# Shaping a minibinder against a DjlA N-terminal domain protein

The starting design is a 63-residue helical minibinder that has no settled position on its target in the models. The target is a co-chaperone DjlA N-terminal domain-containing protein from Chitinophagaceae, and the sequence here may be one domain of it. No binder described here has been made or tested; all structures and binding effects are predictions.

Target sequence: MMYNTYIDTADKAVCHLFLHCCFRDGNFSEAEIDSVSAKFVTLGLQKDLNFKDELVHYRSYKDTIADERQYIQDLISQINPTSELAVYSYCLELGLSDEALEFGEEELLKTIGTVLKIDATEQEIARKIFLQRQLVAANKFF

Starting binder sequence: SEESEQETLIRVLRKFLRAFGFEPGYDPEAVDDLFDRFLESVNPRNDDQLFVVFDEVWERLAQ

Folding the sequences together gives this model.
Amino acid sequence: MMYNTYIDTADKAVCHLFLHCCFRDGNFSEAEIDSVSAKFVTLGLQKDLNFKDELVHYRSYKDTIADERQYIQDLISQINPTSELAVYSYCLELGLSDEALEFGEEELLKTIGTVLKIDATEQEIARKIFLQRQLVAANKFF
Amino acid sequence: SEESEQETLIRVLRKFLRAFGFEPGYDPEAVDDLFDRFLESVNPRNDDQLFVVFDEVWERLAQ
């Protein structure tokens, strides 16, 4: 699989999972790029990775992904997360960046949740958590 | 018998607080104790109040 050539560390796998959450549908808005870049910094990924290099790598293979579930499984296996809920929550936060999930984003998050073994109740509560936290953050600036 | 909707929400919110492993001084029992103290103090009556408790605990842990 073409993406296995580029993604050979846990940090790269985390980065590419986030890039996929934001950019799977082809649009690379400045706001989306900024959101992923900020998460990249927050997680300390900038120590060993160049965000722009990883974005170029993702763009080079994204259209060649034949089996999205297998791609997500491969990434999550490479990540080997200590906390599946934390990974899911970051993906959800990225998908909520434009206030609502579109159908494609909702299906992607369901796939991620399934691979992470997060049941439907936990996924729904995560959505409530991150919608509430977005409202609190907005109020802090106003 | 059957867990109430609010009891389910509390249980799942506790899982989220533990899962993030906030540092310095991460300790799952300390996380539980903090959440329990806020729950007792606030005595949330609905989901909105419960999320306020959760958010306050989260902010405290994320310092």

Each trial mutates the running best, initially the starting design, and is compared with it. Mutations are always in the binder.

## Trial 1

Note on L13→N/F16→L: predicted binding stays put. Helix 1 trades a leucine for a polar amide and an aromatic ring for a smaller aliphatic group. Neither version docks convincingly, so there are no contacts to compare, and the starting design is kept.

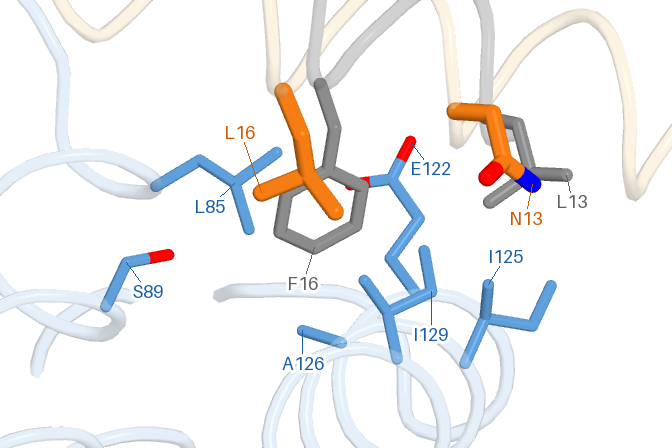
F16→L and L13→N near target L85, A126 and I129, with old side chains gray, new ones orange and target residues blue. In every panel, a dashed line is a polar contact in that particular model; the text counts only contacts that most of the models share.

## Trial 2

With K15→R/F20→Y/E59→D, the binder is predicted to bind the target less readily. These are conservative changes: helix 1 keeps its positive charge and gains a hydroxyl, while an acid on helix 3 shortens. Without a reliable pose, the loss goes unexplained.

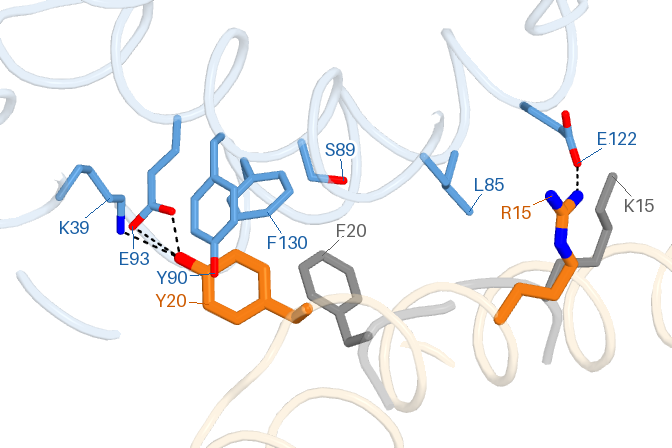
F20→Y and K15→R with target L85, Y90, E122 and F130.

## Trial 3

F20→W/F51→H is predicted to be unfavorable for binding. The ring on helix 1 grows, and the one on helix 3 becomes smaller and more polar. Either could be responsible.

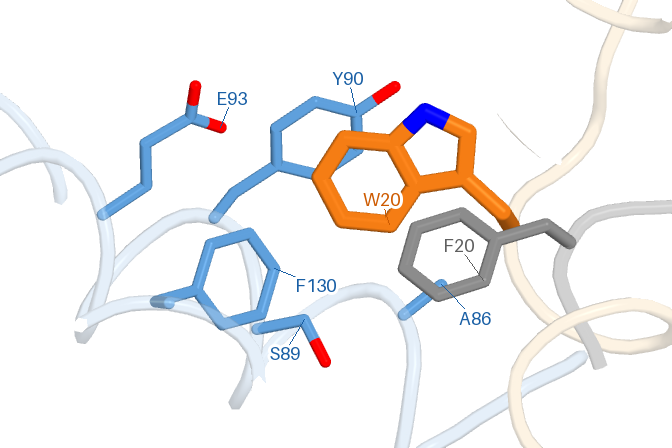
F20→W with target A86, S89, Y90 and F130.

## Trial 4

Note on F16→N/F20→L/E59→G: modelled binding goes down. Helix 1 loses two aromatic rings, and helix 3 receives a flexible glycine. Less hydrophobic surface or a less stable helix might explain this, though the binder's placement remains uncertain.

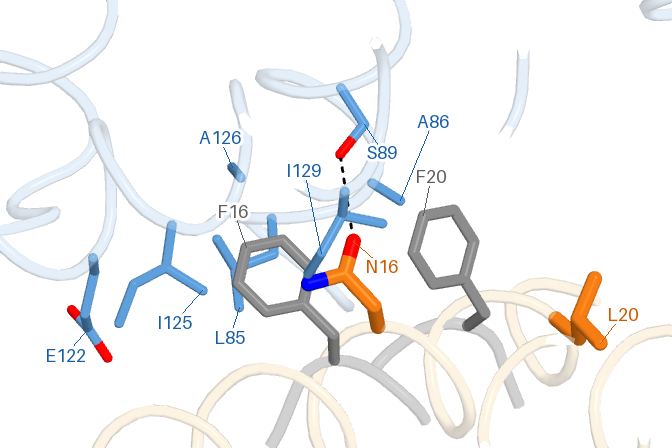
F16→N and F20→L with target L85, A86, A126 and I129.

## Trial 5

Carrying F20→L/F51→W, the binder is expected to bind the target about as before. A side chain shrinks on helix 1 and another grows on helix 3, both staying hydrophobic. No clear interface emerges, and neither mutation is kept.

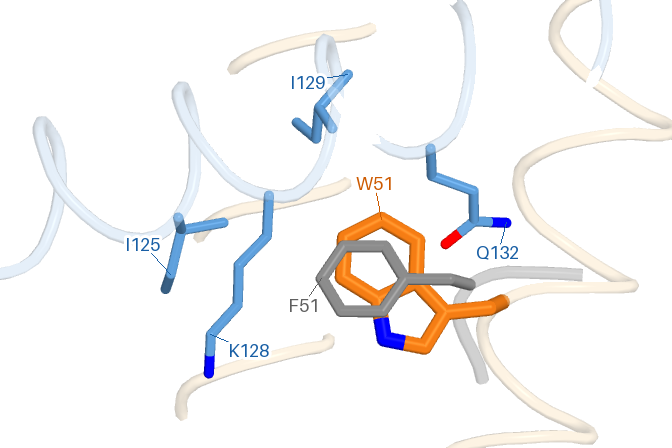
F51→W with target I125, K128, I129 and Q132.

## Trial 6

L9→M/V12→P/E59→Y is computed to be unfavorable for binding. Proline lacks the backbone hydrogen that helical hydrogen bonding needs, so it is a natural suspect within helix 1. The accompanying methionine and the lost acid on helix 3 could also matter.

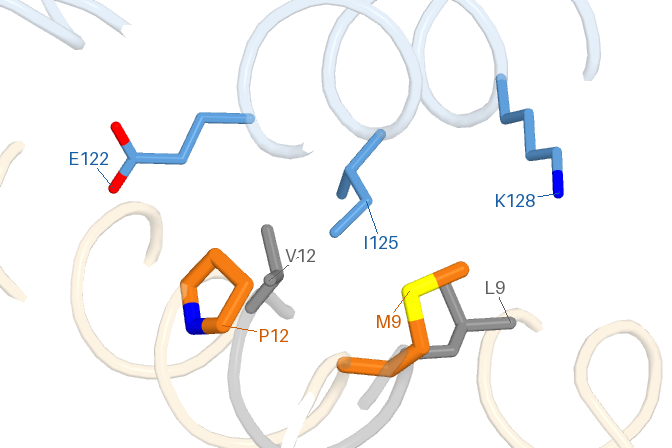
V12→P and L9→M with target E122, I125 and K128.

## Trial 7

Note on K15→T/W58→N: predicted binding falls. A long cation on helix 1 and a large ring on helix 3 give way to short polar residues. Both newcomers are poorer helix formers, which may contribute.

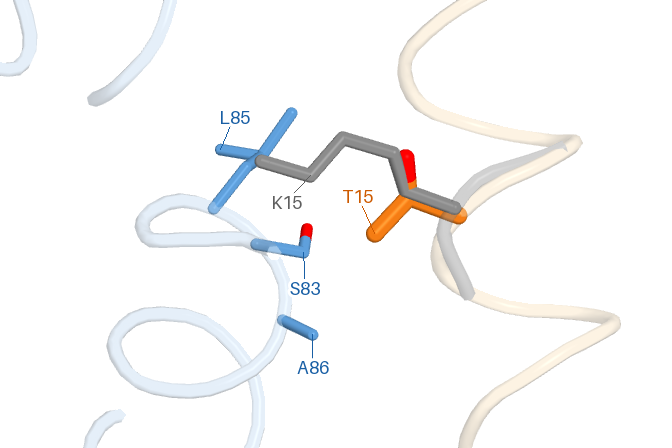
K15→T with target S83, L85 and A86, the old binder laid onto the new pose.

## Trial 8

Given A19→R/F51→Y/E59→Q, the modelled binder engages the target less readily. Adding arginine to helix 1 and removing an acid from helix 3 makes the binder less negative, while position 51 gains a hydroxyl. There are no dependable contacts to separate these effects.

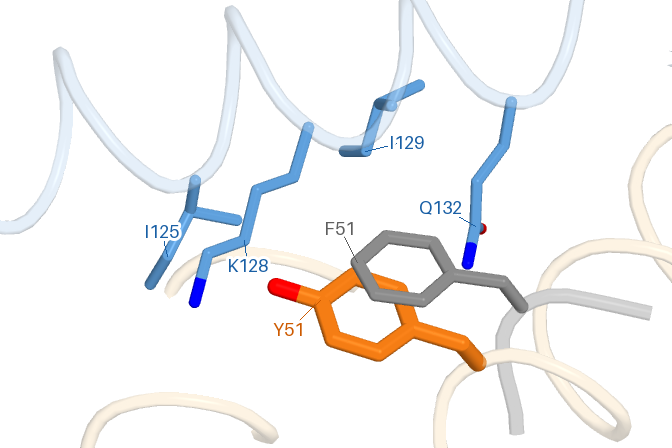
F51→Y with target I125, K128, I129 and Q132.

## Trial 9

F20→L/D55→N/W58→Y is predicted to be roughly neutral for binding. Two bulky side chains shrink, and helix 3 loses a negative charge. The binder still finds no definite position, and the running best is unchanged.

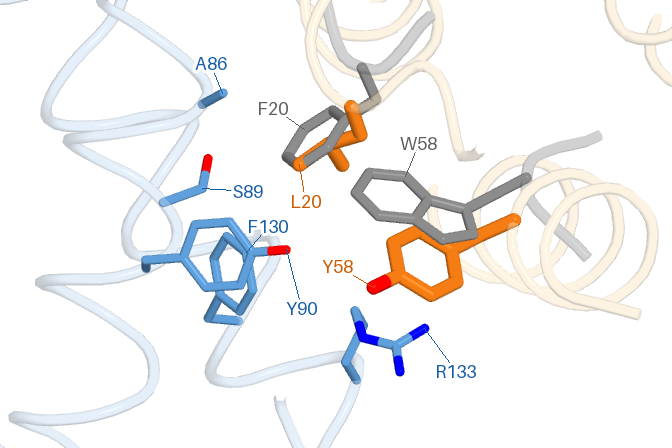
F20→L and W58→Y with target A86, Y90, F130 and R133.

## Trial 10

Note on L9→F/L13→M/A19→L/F54→L: computed binding drops. All four mutations redistribute hydrophobic bulk across helices 1 and 3. This suggests that shape matters as well as greasiness, although no trustworthy pose shows where.

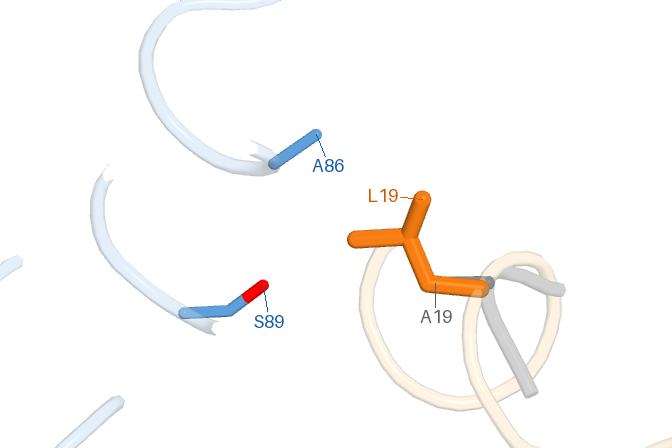
A19→L with target A86 and S89, the old binder laid onto the new pose.

## Trial 11

With K15→I/A19→Q/E59→R, the binder is expected to bind less readily. Helix 1 loses a charge and gains an amide, while a charge on helix 3 reverses. Contacts again offer no explanation, and the starting design remains the running best.

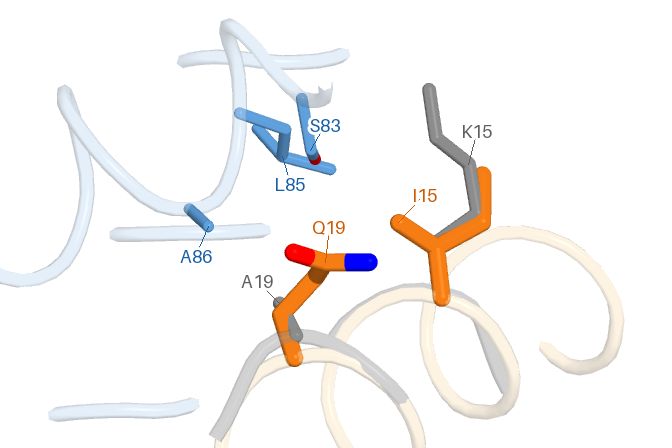
A19→Q and K15→I with target S83, L85 and A86, the old binder laid onto the new pose.

## Trial 12

V12→I/F51→Y is predicted to be favorable for binding, and this variant becomes the running best. The binder now takes up a well-defined position. On helix 1, I12 rests against target E122 and I125. On helix 3, Y51 lies against target K128 and I129.

Isoleucine's extra carbon may help it reach the target helix, while tyrosine plausibly suits a spot where a hydrophobic residue adjoins a charged one. Neither earns the credit alone: F51→Y also appears in trial 8, where predicted binding falls.

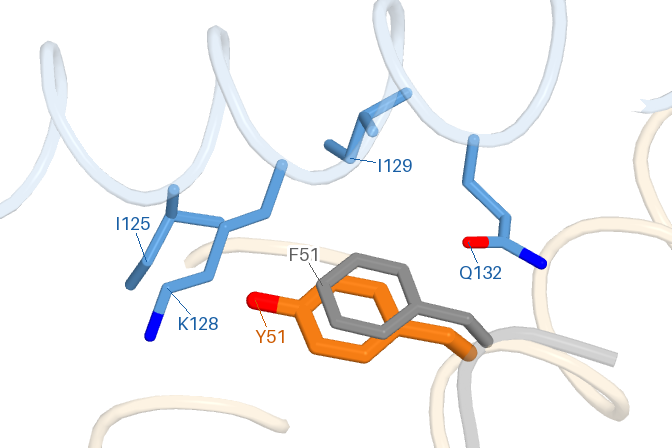
F51→Y with target I125, K128, I129 and Q132.

## Trial 13

Note on I12→K/A19→E/F20→L: predicted binding goes down, and the defined pose is lost. In the running best, I12 meets target E122 and I125, A19 grazes target S83, L85 and A86, and F20 sits against target S89, Y90 and F130.

Placing two charges on helix 1 beside partly hydrophobic surface probably carries a cost, since charged groups resist giving up their water. The leucine's share cannot be separated out.

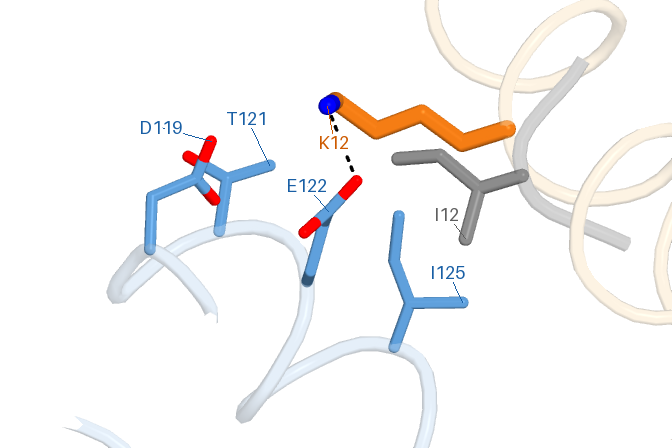
I12→K with target D119, T121, E122 and I125.

## Trial 14

Carrying Q6→M/Y26→H/N46→S/W58→Y, the binder is predicted to bind the target more readily, and all four mutations are carried forward. Position 6 on helix 1 and loop positions 26 and 46 make no lasting target contact before or after. On helix 3, W58 touches target F130 and R133, whereas the smaller Y58 keeps only R133.

Elsewhere, binder F16 gains target I125, the backbone of binder A19 hydrogen-bonds to target S83, and binder Y51 reaches target Q132. Binder F20 leaves target Y90 and F130. The smaller ring at 58 may let the binder resettle, but indirect effects of the other mutations remain possible.

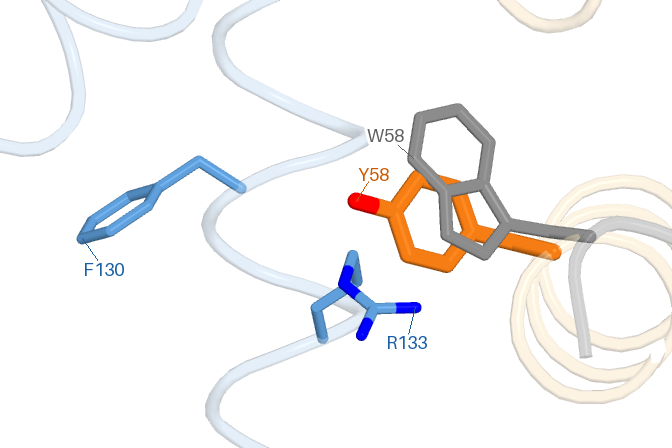
W58→Y with target F130 and R133.

## Trial 15

E2→R/F20→L/P24→L is predicted to be strongly favorable for binding, and all three helix 1 mutations join the running best. Positions 2 and 24 have no persistent target contact in either design. Where F20 leans on target S89, L20 nestles against target A86 and Y90.

The neighbors shift too. Binder F16 exchanges target I125 for E122, and binder A19 gains target A86 while losing its backbone hydrogen bond to S83. That target serine now hydrogen-bonds to binder E23.

Leucine may fit this patch better, and replacing proline may free the end of the helix to adjust. Yet F20→L appears in trials 4, 5, 9 and 13 without a predicted gain, so any benefit from it seems to depend on context.

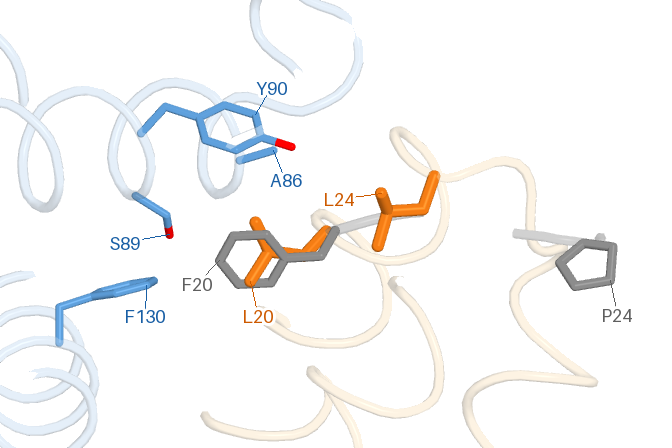
F20→L and P24→L with target A86, S89, Y90 and F130.

## Trial 16

Note on L13→K/F16→V/A19→Q/F54→Y: modelled binding falls sharply, and the binder no longer docks reliably. In the running best, L13 and F54 converge on target I129 from separate helices. Binder F16 spans target L85, E122, A126 and I129, and binder A19 fits against target L85 and A86.

Shrinking the central side chain while surrounding it with charged and polar groups likely disrupts this hydrophobic cluster. The variant is set aside.

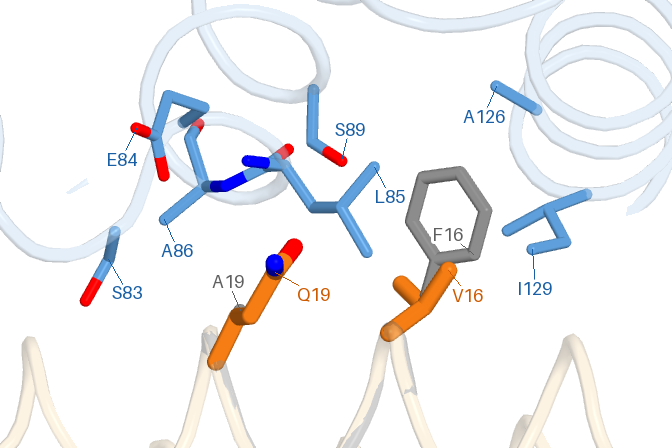
F16→V and A19→Q with target L85, A86, A126 and I129, the variant laid onto the earlier design's pose.

## Trial 17

With L9→R/K15→I/A19→L/D55→S, the binder is expected to bind far less readily, and its placement becomes uncertain. Beforehand, binder K15 lies along target L85 and forms a salt bridge with target E122, while binder D55 pairs with target R133. Neither isoleucine nor serine can make those bridges.

Arginine also replaces the leucine covering target I125, and a leucine at 19 may crowd target L85 and A86. Any of these could contribute, and none is kept.

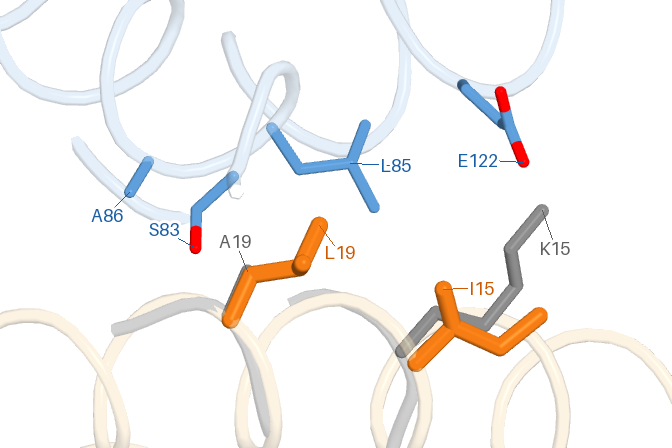
K15→I and A19→L with target S83, L85, A86 and E122, the variant laid onto the earlier design's pose.

## Trial 18

K15→W/F16→L/F22→L/F54→Q is computed to be strongly unfavorable for binding, leaving no dependable pose. Tryptophan cannot replace the salt bridge from binder K15 to target E122. The binder also loses its rings at F16, amid the hydrophobic cluster, at F22, against target T82, and at F54, against target I129.

Lost charge pairing and poorer packing probably combine. The neutral prediction in trial 1 does not clear F16→L, because that design has no defined interface to lose.

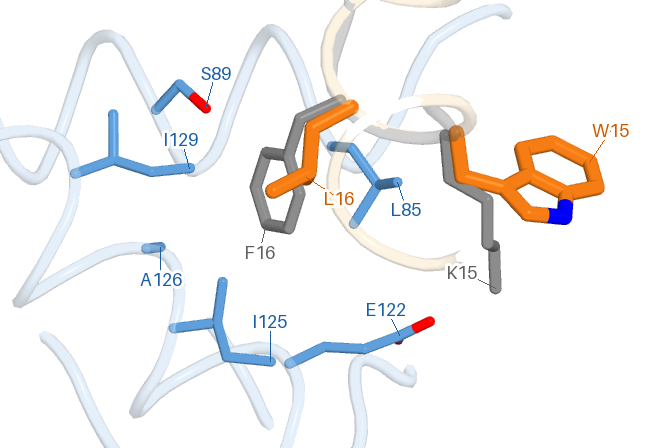
F16→L and K15→W with target L85, E122, A126 and I129, the variant laid onto the earlier design's pose.

## The final design and what the target favors

The overall best is the design from trial 15, predicted to bind far better than the start and with a confidently modelled interface. It carries E2→R/Q6→M/V12→I/F20→L/P24→L/Y26→H/N46→S/F51→Y/W58→Y.

Final binder sequence: SRESEMETLIRILRKFLRALGFELGHDPEAVDDLFDRFLESVNPRSDDQLYVVFDEVYERLAQ

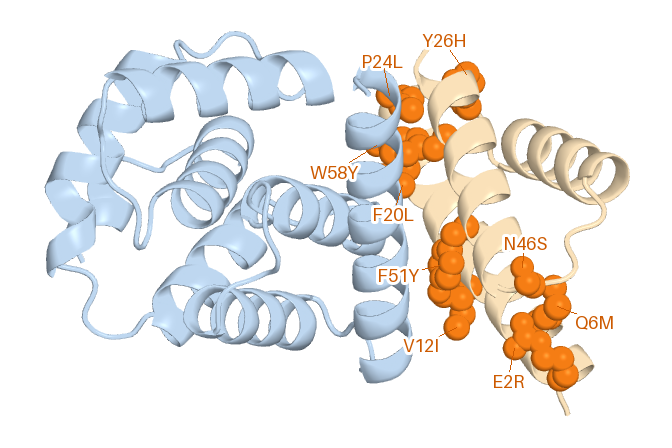
The whole final complex, with the target pale blue, the binder pale orange and side chains that differ from the start as orange spheres.

The predictions favor a hydrophobic face built from binder helices 1 and 3. Aliphatic L9 and I12 cover target I125, while binder L13 and the rings of F16 and F54 gather around target I129. Further along helix 1, small A19 fits against target L85 and A86, L20 meets target A86 and Y90, and F22 rests on target T82.

Around this center, they favor tyrosines and matched polar groups. Binder Y51 lies against target K128, I129 and Q132, and binder Y58 against target F130 and R133. The binder's positive K15 pairs with target E122, its acidic D55 and E59 pair with target R133, and its E23 hydrogen-bonds to target S83.

Because every trial changes several residues, preferences at single positions are inferences. Taken together, the predictions argue against charges at binder positions 9, 12 and 13, proline at 12, larger residues at 19, loss of the phenylalanines at 16 and 54, and removal of the charges that pair with target E122 and R133.